User: The site has a proline on a loop just beyond a helix. How does this antibody Fv meet it? The target is a bacterial stress-response A/B barrel domain-containing protein.

Target sequence: MLHHIVLFTWNDKVPAGHPAIAANELRQYAATLDGLVSYHCGPNAGHTPTAADFAVSAVFEDVAAWHAYDTADEHNRIRAEIFGPYVATRSVIQFDS

Starting Fv: VH: QVQLVQSGAEVKKPGASVKVSCKASGYTFTSYLINWVRQAPGQGLEWMGWIVPSIGMTDYAQKVQGRVTMTADTSTSTAYMDLRSLRSDDTAVYYCARPGIYGWFFEMDVWGQGTTVTVSS VL: DIVMTQTPLSLSVTPGQPASISCKSSQSLLHGFVDNQLYWYLQKPGQPPQLLIYELSNRASGVPDRFSGSGSGTDFTLKISRVEAEDVGIYYCMQTKNGEPTFGQGTKVEIK

In silico complex, binder last:
């Protein structure tokens, strides 16, 4: 199984309430996918000091399932409309289990 | 295959306006933003703004704020940049550009051929 | 506005020799622990710009491994390990911090 974790920080243009919108968009998209084992995303919960503002934690059956998720038009739309205008930084790690 | 094809050269007087078009093909137009960048003769590159075609959301460089309007027509897969109140220092080649498949918002991977706009009295 | 300053503005290089282009930002490009908001473009004569390096050090598709990007904070470098005739043109760095990209003034690379 392939683990896919993304950490984001927002730029100063991000409106209030936007992280909840981003999480809802991603969850709605994830609900349409084949080969997805688990999908969790959301804003920083605020329990510890951290540099990240929002995260995606996903598990795919294999690399092909992740590739289909990553390159789909709906994912690209979410990237362009929801994340791109407001993201300052993005960090990604993938690992196998 | 993925292409951005721009409208032809324009000659304008100071105070006029110009509307440059950028027609996209070979990809889903509404899944990517379009950046606009200009280059004055013998000078470097200057970012002008972007548009998200699916929702019409824009952001403009401070230097052109108030004089530029960027629009998109999703039925023709065409982005437009309208620059008003032209000045001689608006003489430039104007480019549209799109991010790559895996890139971020300001990654300018696919470029149009450029549109020369000359502003002279 | 973040000002990007490139040095040198012009470079004349014997084929097969290395070249190095400096790009300095007027403020740190570090955001959180990430310092990858820097890009390099090449504009060959008579062509639109083309992407060389994205997110500090990643080569764009089809870019030879003789090109490498590095740096942090305010100081960034593009290196060409062996300059070839096809590398002629003007090189631009670009920063993307705070959602308003700005370019360096360009470095012209010529073959001696």
């Amino acid at each position: 199984m392939l683990h896919h974790i993304v950490l984001f920080t927002w730029n100063d243009k991000v409106p209030a309430g936007h992280p909840a919108i981003a999480a809802n968009e991603l969850r709605q998209y994830a609900a349409t996918l084949d080969g997805l084992v688990s999908y969790h995303c959301g804003p920083n919960a605020g329990h510890t000091p951290t540099a990240a503002d929002f995260a995606v934690s996903a598990v795919f059956e294999d690399v092909a399932a992740w590739h289909a998720y990553d390159t789909a038009d709906e994912h690209n739309r979410i990237r362009a409309e929801i994340f791109g205008p407001y993201v300052a930084t993005r960090s990604v790690i993938q690992f196998d289990s | 295959q993925v292409q951005l094809v721009q409208s032809g050269a324009e000659v304008k007087k100071p105070g006029a306006s110009v509307k440059v078009s950028c027609k996209a093909s070979g990809y889903t137009f509404t899944s990517y933003l379009i950046n606009w960048v200009r280059q004055a003769p013998g000078q470097g590159l200057e970012w002008m703004g972007w548009i998200v075609p699916s929702i019409g959301m824009t952001d403009y460089a401070q230097k052109v704020q108030g004089r530029v309007t960027m629009t998109a027509d999703t039925s023709t897969s065409t982005a437009y940049m309208d620059l008003r109140s032209l000045r001689s220092d608006d003489t430039a080649v104007y480019y549209c550009a799109r991010p790559g498949i895996y890139g971020w918002f300001f990654e300018m991977d696919v470029w149009g051929q450029g549109t020369t706009v000359t502003v002279s009295s | 506005d973040i000002v990007m300053t490139q040095t040198p503005l012009s470079l004349s290089v014997t084929p097969g020799q290395p070249a190095s282009i400096s790009c300095k930002s007027s403020q740190s490009l570090l955001h959180g622990f990430v310092d990858n908001q820097l890009y390099w473009y090449l504009q060959k004569p008579g062509q639109p710009p083309q992407l060389l390096i994205y997110e500090l050090s990643n080569r764009a598709s089809g870019v030879p491994d003789r090109f490498s990007g590095s740096g942090s904070g305010t100081d960034f470098t593009l290196k060409i390990s062996r300059v070839e005739a096809e590398d002629v043109g003007i090189y631009y760095c670009m920063q993307t911090k705070n959602g308003e990209p700005t370019f360096g003034q360009g470095t012209k690379v010529e073959i001696k």

Advisor: All the structures and binding outcomes here are computed predictions, not measurements. Binder residues carry H: for heavy or L: for light, target residues have no prefix, and numbering is sequential along each chain.

That proline, Pro85, lies against H:Trp50, H:Met57 and H:Phe105. Nearby, H:Trp104 settles among Phe8, Arg79, Phe83, Gly84, Val87 and Arg90. CDR-H1 and CDR-H2 follow the helix from Asp73 to Glu81, while CDR-L1 meets the strands at Thr9, Ala88 and Thr89.

User: What does H:Y32G do?

Advisor: It ranks about the same, so the starting design remains the current lead. The tyrosine rests against Asn76 and hydrogen-bonds to it, whereas glycine only grazes Ala80. H:Ser31 also loses its bond to the Asp73 backbone. The contacts don't explain why these losses are tolerated.

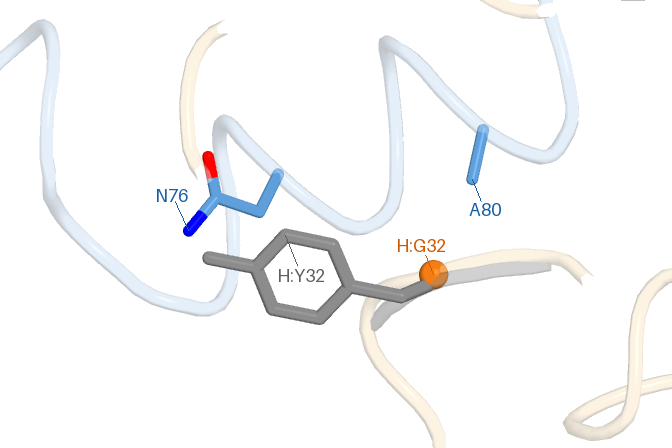
H:Y32G near Asn76 and Ala80, with the old side chain gray, the new residue orange and target residues blue. In every panel, a dashed line is a polar contact in that particular model; a bond that most other predictions lack is treated as absent in the text.

User: And H:L33N?

Advisor: This change is predicted to improve binding and gives a new lead. Both residues only brush Ala80, so the contacts offer no clear reason. A small polar amide may suit this edge of CDR-H1 better than leucine.

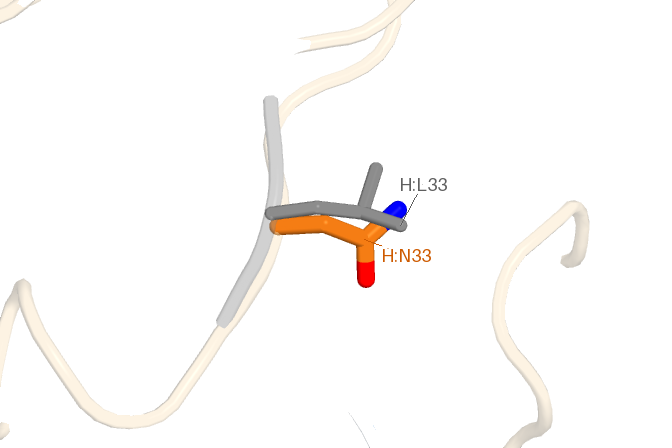
H:L33N, with no target residue close enough to be drawn.

User: What about L:Q37N?

Advisor: The ranking hardly moves, and the change is not kept. In the current lead, glutamine only skims Ala88 and Thr89, and the shorter amide does likewise.

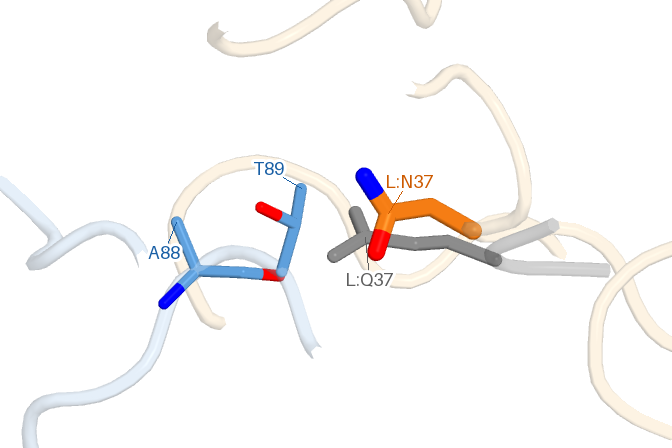
L:Q37N beside Ala88 and Thr89.

User: How does H:S31T fare with L:Q37R?

Advisor: The candidate is level by the score, so the lead stands. Threonine trades serine's bond to the Asp73 backbone for packing against Asp73, Asn76 and Arg77, while arginine bonds to the Ala88 backbone. These gains may be offset as H:Val52 loses Ala80 and H:Trp104 loses Val87.

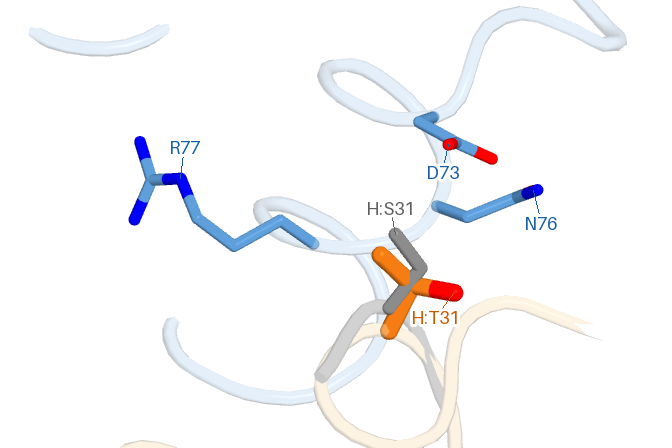
H:S31T with Asp73, Asn76 and Arg77.

User: What comes of L:F33Y?

Advisor: Predicted binding is essentially unchanged, and the lead stays. Phenylalanine lies against Leu7, Ala51 and Ala52, while tyrosine retains only Ala51, suggesting that the other contacts contribute little.

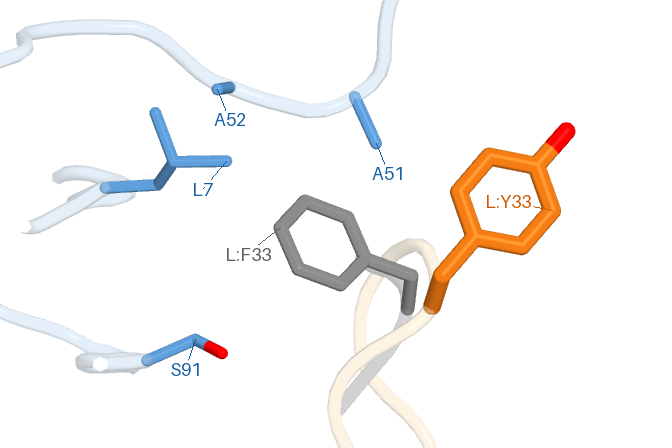
L:F33Y near Leu7, Ala51, Ala52 and Ser91.

User: Suppose H:V52F comes with H:I101Y?

Advisor: That candidate ranks far worse and is dropped. In the lead, valine fits against Ala80 and Glu81, and the isoleucine backbone bonds to Arg79. The variant cannot be placed reliably, so its contacts are unknown. Either ring might crowd the helix.

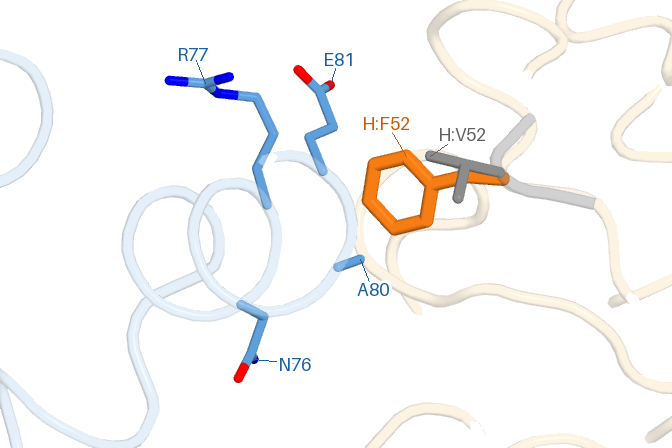
H:V52F laid onto the earlier design's pose, near Asn76, Arg77, Ala80 and Glu81.

User: And H:M57W with H:D59Q?

Advisor: The pair is inferior by the score and is set aside. Tryptophan keeps methionine's contact with Pro85 and adds Lys13, but neutral glutamine gives up aspartate's salt bridge to that lysine. H:Trp50 also slips from Pro85 to Gly84. Lost charge pairing or added bulk could be responsible.

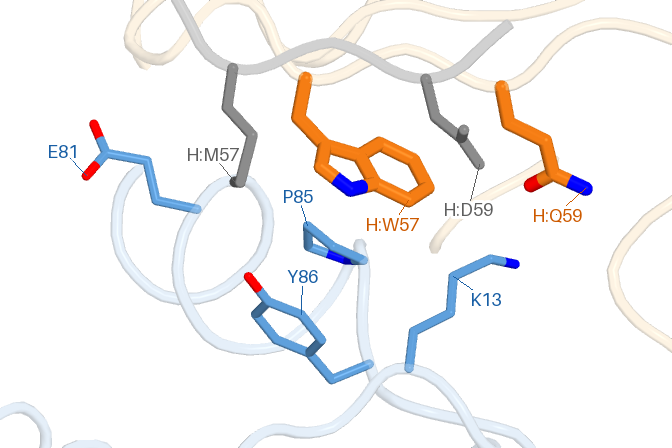
H:M57W and H:D59Q with Lys13, Glu81, Pro85 and Tyr86.

User: What happens with H:W50K and L:H31T?

Advisor: Together they are predicted to impair binding severely, so neither is kept. Tryptophan covers Pro85, whereas lysine scarcely reaches Gly84. Threonine holds on to Thr89 but lacks histidine's hydrogen bond to Thr9 and its packing with Ala88. Both chains lose contacts, and their shares of the damage cannot be separated.

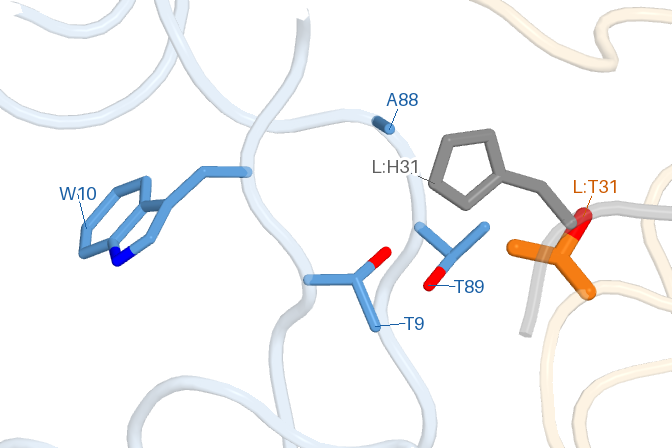
L:H31T among Thr9, Trp10, Ala88 and Thr89.

User: How about H:Y32A plus H:I55Y?

Advisor: This ranks far worse, leaving the lead in place. The original residues meet Asn76 and Glu81 respectively, but no dependable complex emerges for the variant. Since glycine is tolerated in place of H:Tyr32, the bulky H:Tyr55 is the likelier cause, though it is not tested alone.

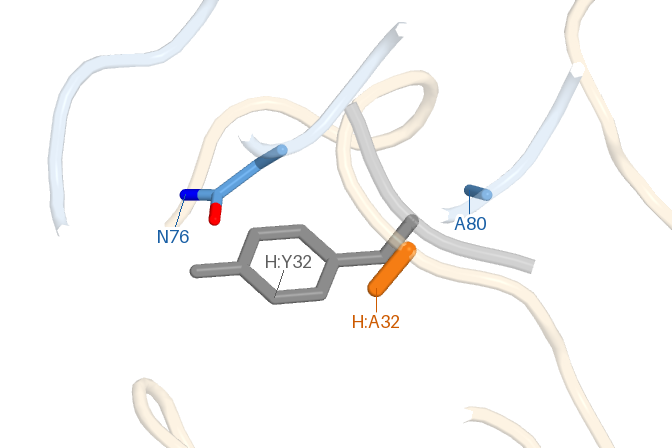
H:Y32A near Asn76 and Ala80.

User: What if L:F33G accompanies L:Q37N?

Advisor: The candidate is superior by the score and becomes the current lead. Glycine gives up the ring's contacts with Leu7, Ala51 and Ala52, while L:Asn37 now hydrogen-bonds to the Ala88 backbone. L:Q37N alone is neutral, so the gain seems to need the glycine, which may let CDR-L1 settle against the strand.

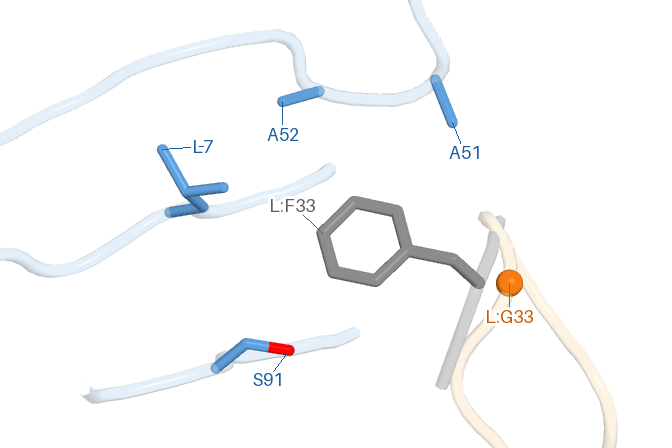
L:F33G near Leu7, Ala51, Ala52 and Ser91.

User: And H:Y32L with H:N33L?

Advisor: It is markedly inferior by the score and is discarded. H:Leu32 still touches Asn76 but cannot supply tyrosine's hydrogen bond, H:Leu33 loses the faint contact with Ala80, and H:Ser31 lets go of Asp73. Undoing the favorable H:L33N plausibly contributes.

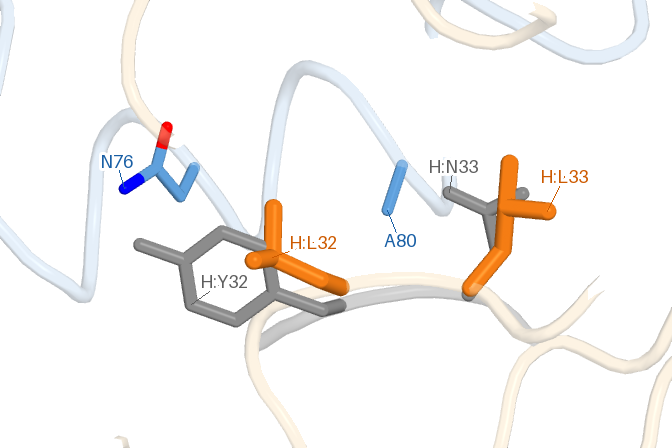
H:Y32L and H:N33L beside Asn76 and Ala80.

User: Where do H:N33D and H:F105R land?

Advisor: They rank far worse, and the lead holds. Aspartate grazes Ala80 just as asparagine does. Phenylalanine lies across Ala80, Gly84 and Pro85; arginine still packs against the latter two and bonds to the backbones of Ala80 and Gly84. Those bonds may not repay the cost of burying new charges, and L:Asn37 loses its bond to Ala88.

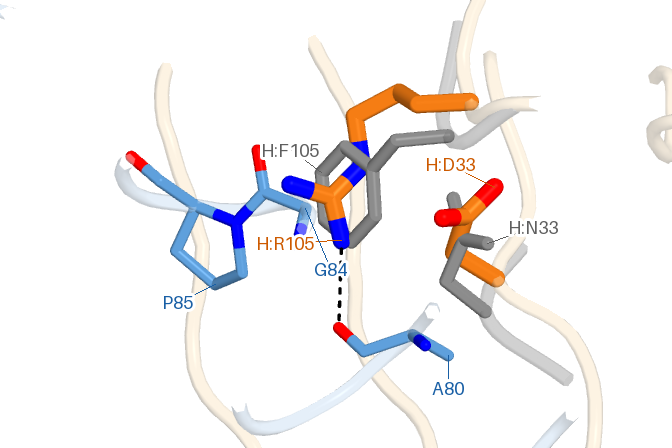
H:F105R and H:N33D with Ala80, Gly84 and Pro85.

User: What about H:I101G with L:P101A?

Advisor: This pair is predicted to improve binding, and both changes join the lead. Glycine sheds isoleucine's contact with Thr71 and its backbone bond to Arg79, while H:Ser31 gains packing against Asn76. Neither L:Pro101 nor its replacement steadily touches the target. The contacts explain little, though freer loops might seat better.

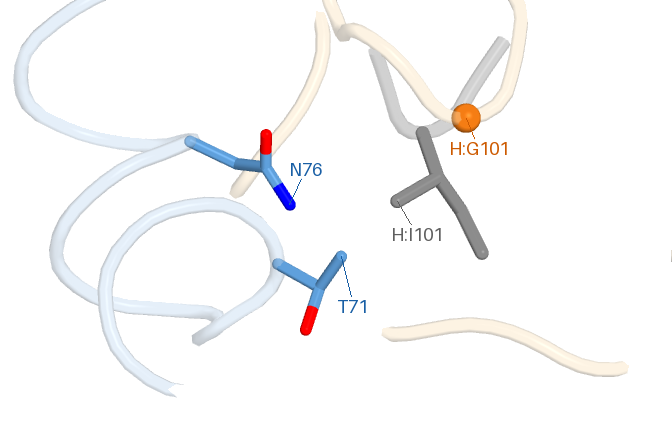
H:I101G near Thr71 and Asn76.

User: How do H:T28K and L:N98Q compare?

Advisor: They rank alongside the current lead and are not adopted. Lysine stays against Asp73 without threonine's hydrogen bond. The light-chain amide remains peripheral, brushing Asp12 and Lys13 instead of Asn11 and Lys13.

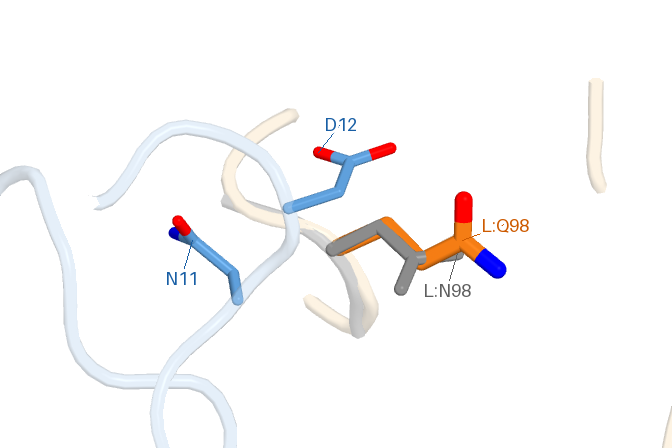
L:N98Q beside Asn11 and Asp12.

User: And H:G103Y?

Advisor: It makes no appreciable difference to predicted binding, so glycine stays. Glycine lightly touches Arg79, and tyrosine adds only a glancing contact with Arg90. There seems to be room for a ring but little for it to grip.

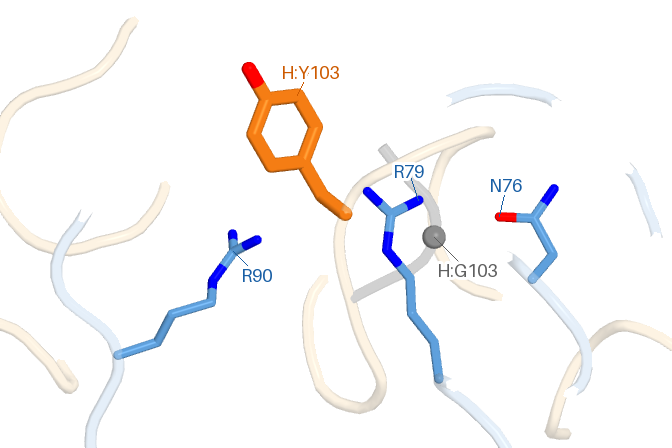
H:G103Y with Asn76, Arg79 and Arg90.

User: What follows from L:N36Q with L:N98V?

Advisor: The candidate ranks worse and is passed over. Glutamine preserves asparagine's bond to the Arg90 backbone, but neighboring L:Asn37 loses its bond to Ala88. Valine drops the faint contacts with Asn11 and Lys13. The longer amide may shift CDR-L1, although either change could be at fault.

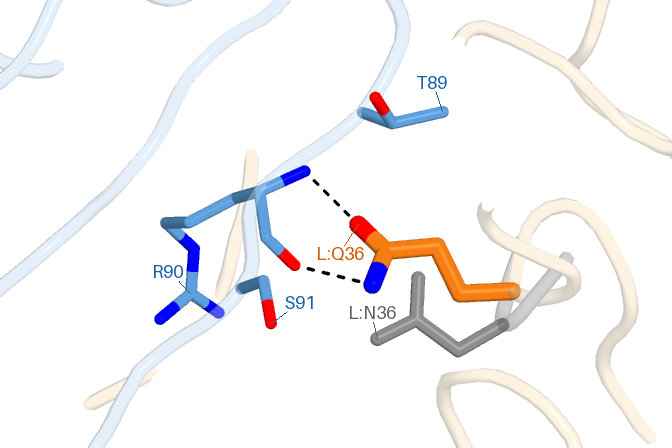
L:N36Q along Thr89, Arg90 and Ser91.

User: How does H:F105A do with L:G32M?

Advisor: The combination is predicted to impair binding greatly and is rejected. Alanine reaches only Gly84, giving up phenylalanine's hold on Ala80 and Pro85. Methionine packs against Thr9 and Ala51, which glycine merely skims, but L:His31 loses Thr89. The missing ring is a plausible cause, though methionine may also disturb its loop.

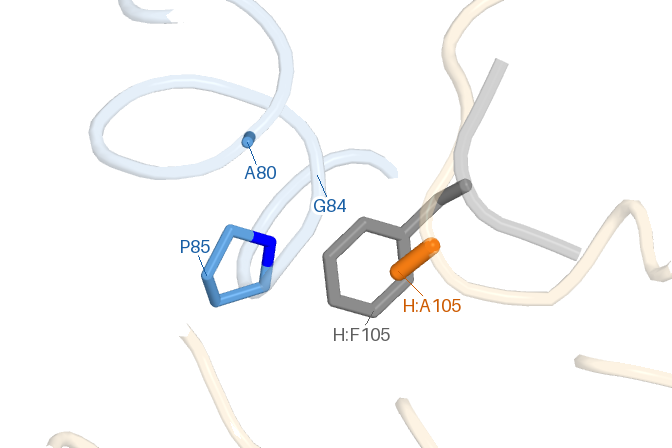
H:F105A by Ala80, Gly84 and Pro85.

User: What does L:N36D do?

Advisor: It is inferior by the score, so asparagine stays. The hydrogen bond to the Arg90 backbone gives way to slight contact with Arg90 and Ser91, and the bond from L:Asn37 to Ala88 disappears too. Aspartate has asparagine's shape without its side-chain donor, which this strand appears to prefer.

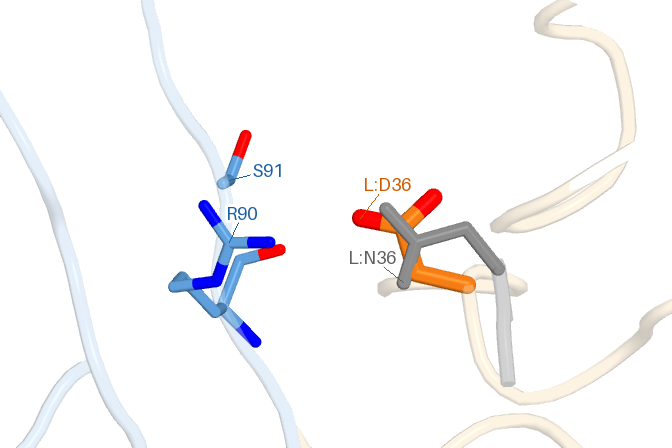
L:N36D beside Arg90 and Ser91.

User: Which design is best overall?

Advisor: The lead carrying H:L33N, H:I101G, L:F33G, L:Q37N and L:P101A ranks far better than the start, and its interface is confidently predicted.

Its sequence: VH: QVQLVQSGAEVKKPGASVKVSCKASGYTFTSYNINWVRQAPGQGLEWMGWIVPSIGMTDYAQKVQGRVTMTADTSTSTAYMDLRSLRSDDTAVYYCARPGGYGWFFEMDVWGQGTTVTVSS VL: DIVMTQTPLSLSVTPGQPASISCKSSQSLLHGGVDNNLYWYLQKPGQPPQLLIYELSNRASGVPDRFSGSGSGTDFTLKISRVEAEDVGIYYCMQTKNGEATFGQGTKVEIK

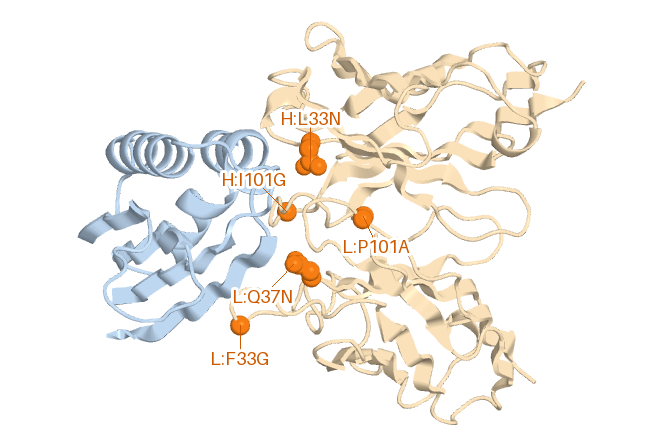
The whole final complex, with the target pale blue, the binder pale orange and side chains that differ from the start as orange spheres.

User: So what does this target want from a binder?

Advisor: The predictions favor a nonpolar center: H:Trp50 and H:Met57 against Pro85, H:Phe105 across Ala80, Gly84 and Pro85, and H:Trp104 among Phe8, Phe83 and Val87. Along the helix, they favor aliphatic H:Val52 and H:Ile55 by Glu81 and a small neutral amide at H:Asn33. Much of this rests on paired changes, and the case for H:Trp104 on contacts alone.

Around that center, the preferred design is polar. L:His31 bonds to Thr9, while L:Asn36 and L:Asn37 bond to the backbones of Arg90 and Ala88. Acidic H:Asp59 and L:Glu100 pair with Lys13, and L:Glu55 with Arg90. Small residues at L:Gly33, H:Gly101 and L:Ala101 are favored in the combinations tried, despite making little or no contact.

The predictions argue against aspartate in place of L:Asn36 and, less separably, against bulkier rings in CDR-H2, losing the acid at H:Asp59, or replacing the aromatics over Pro85 with charged or tiny side chains.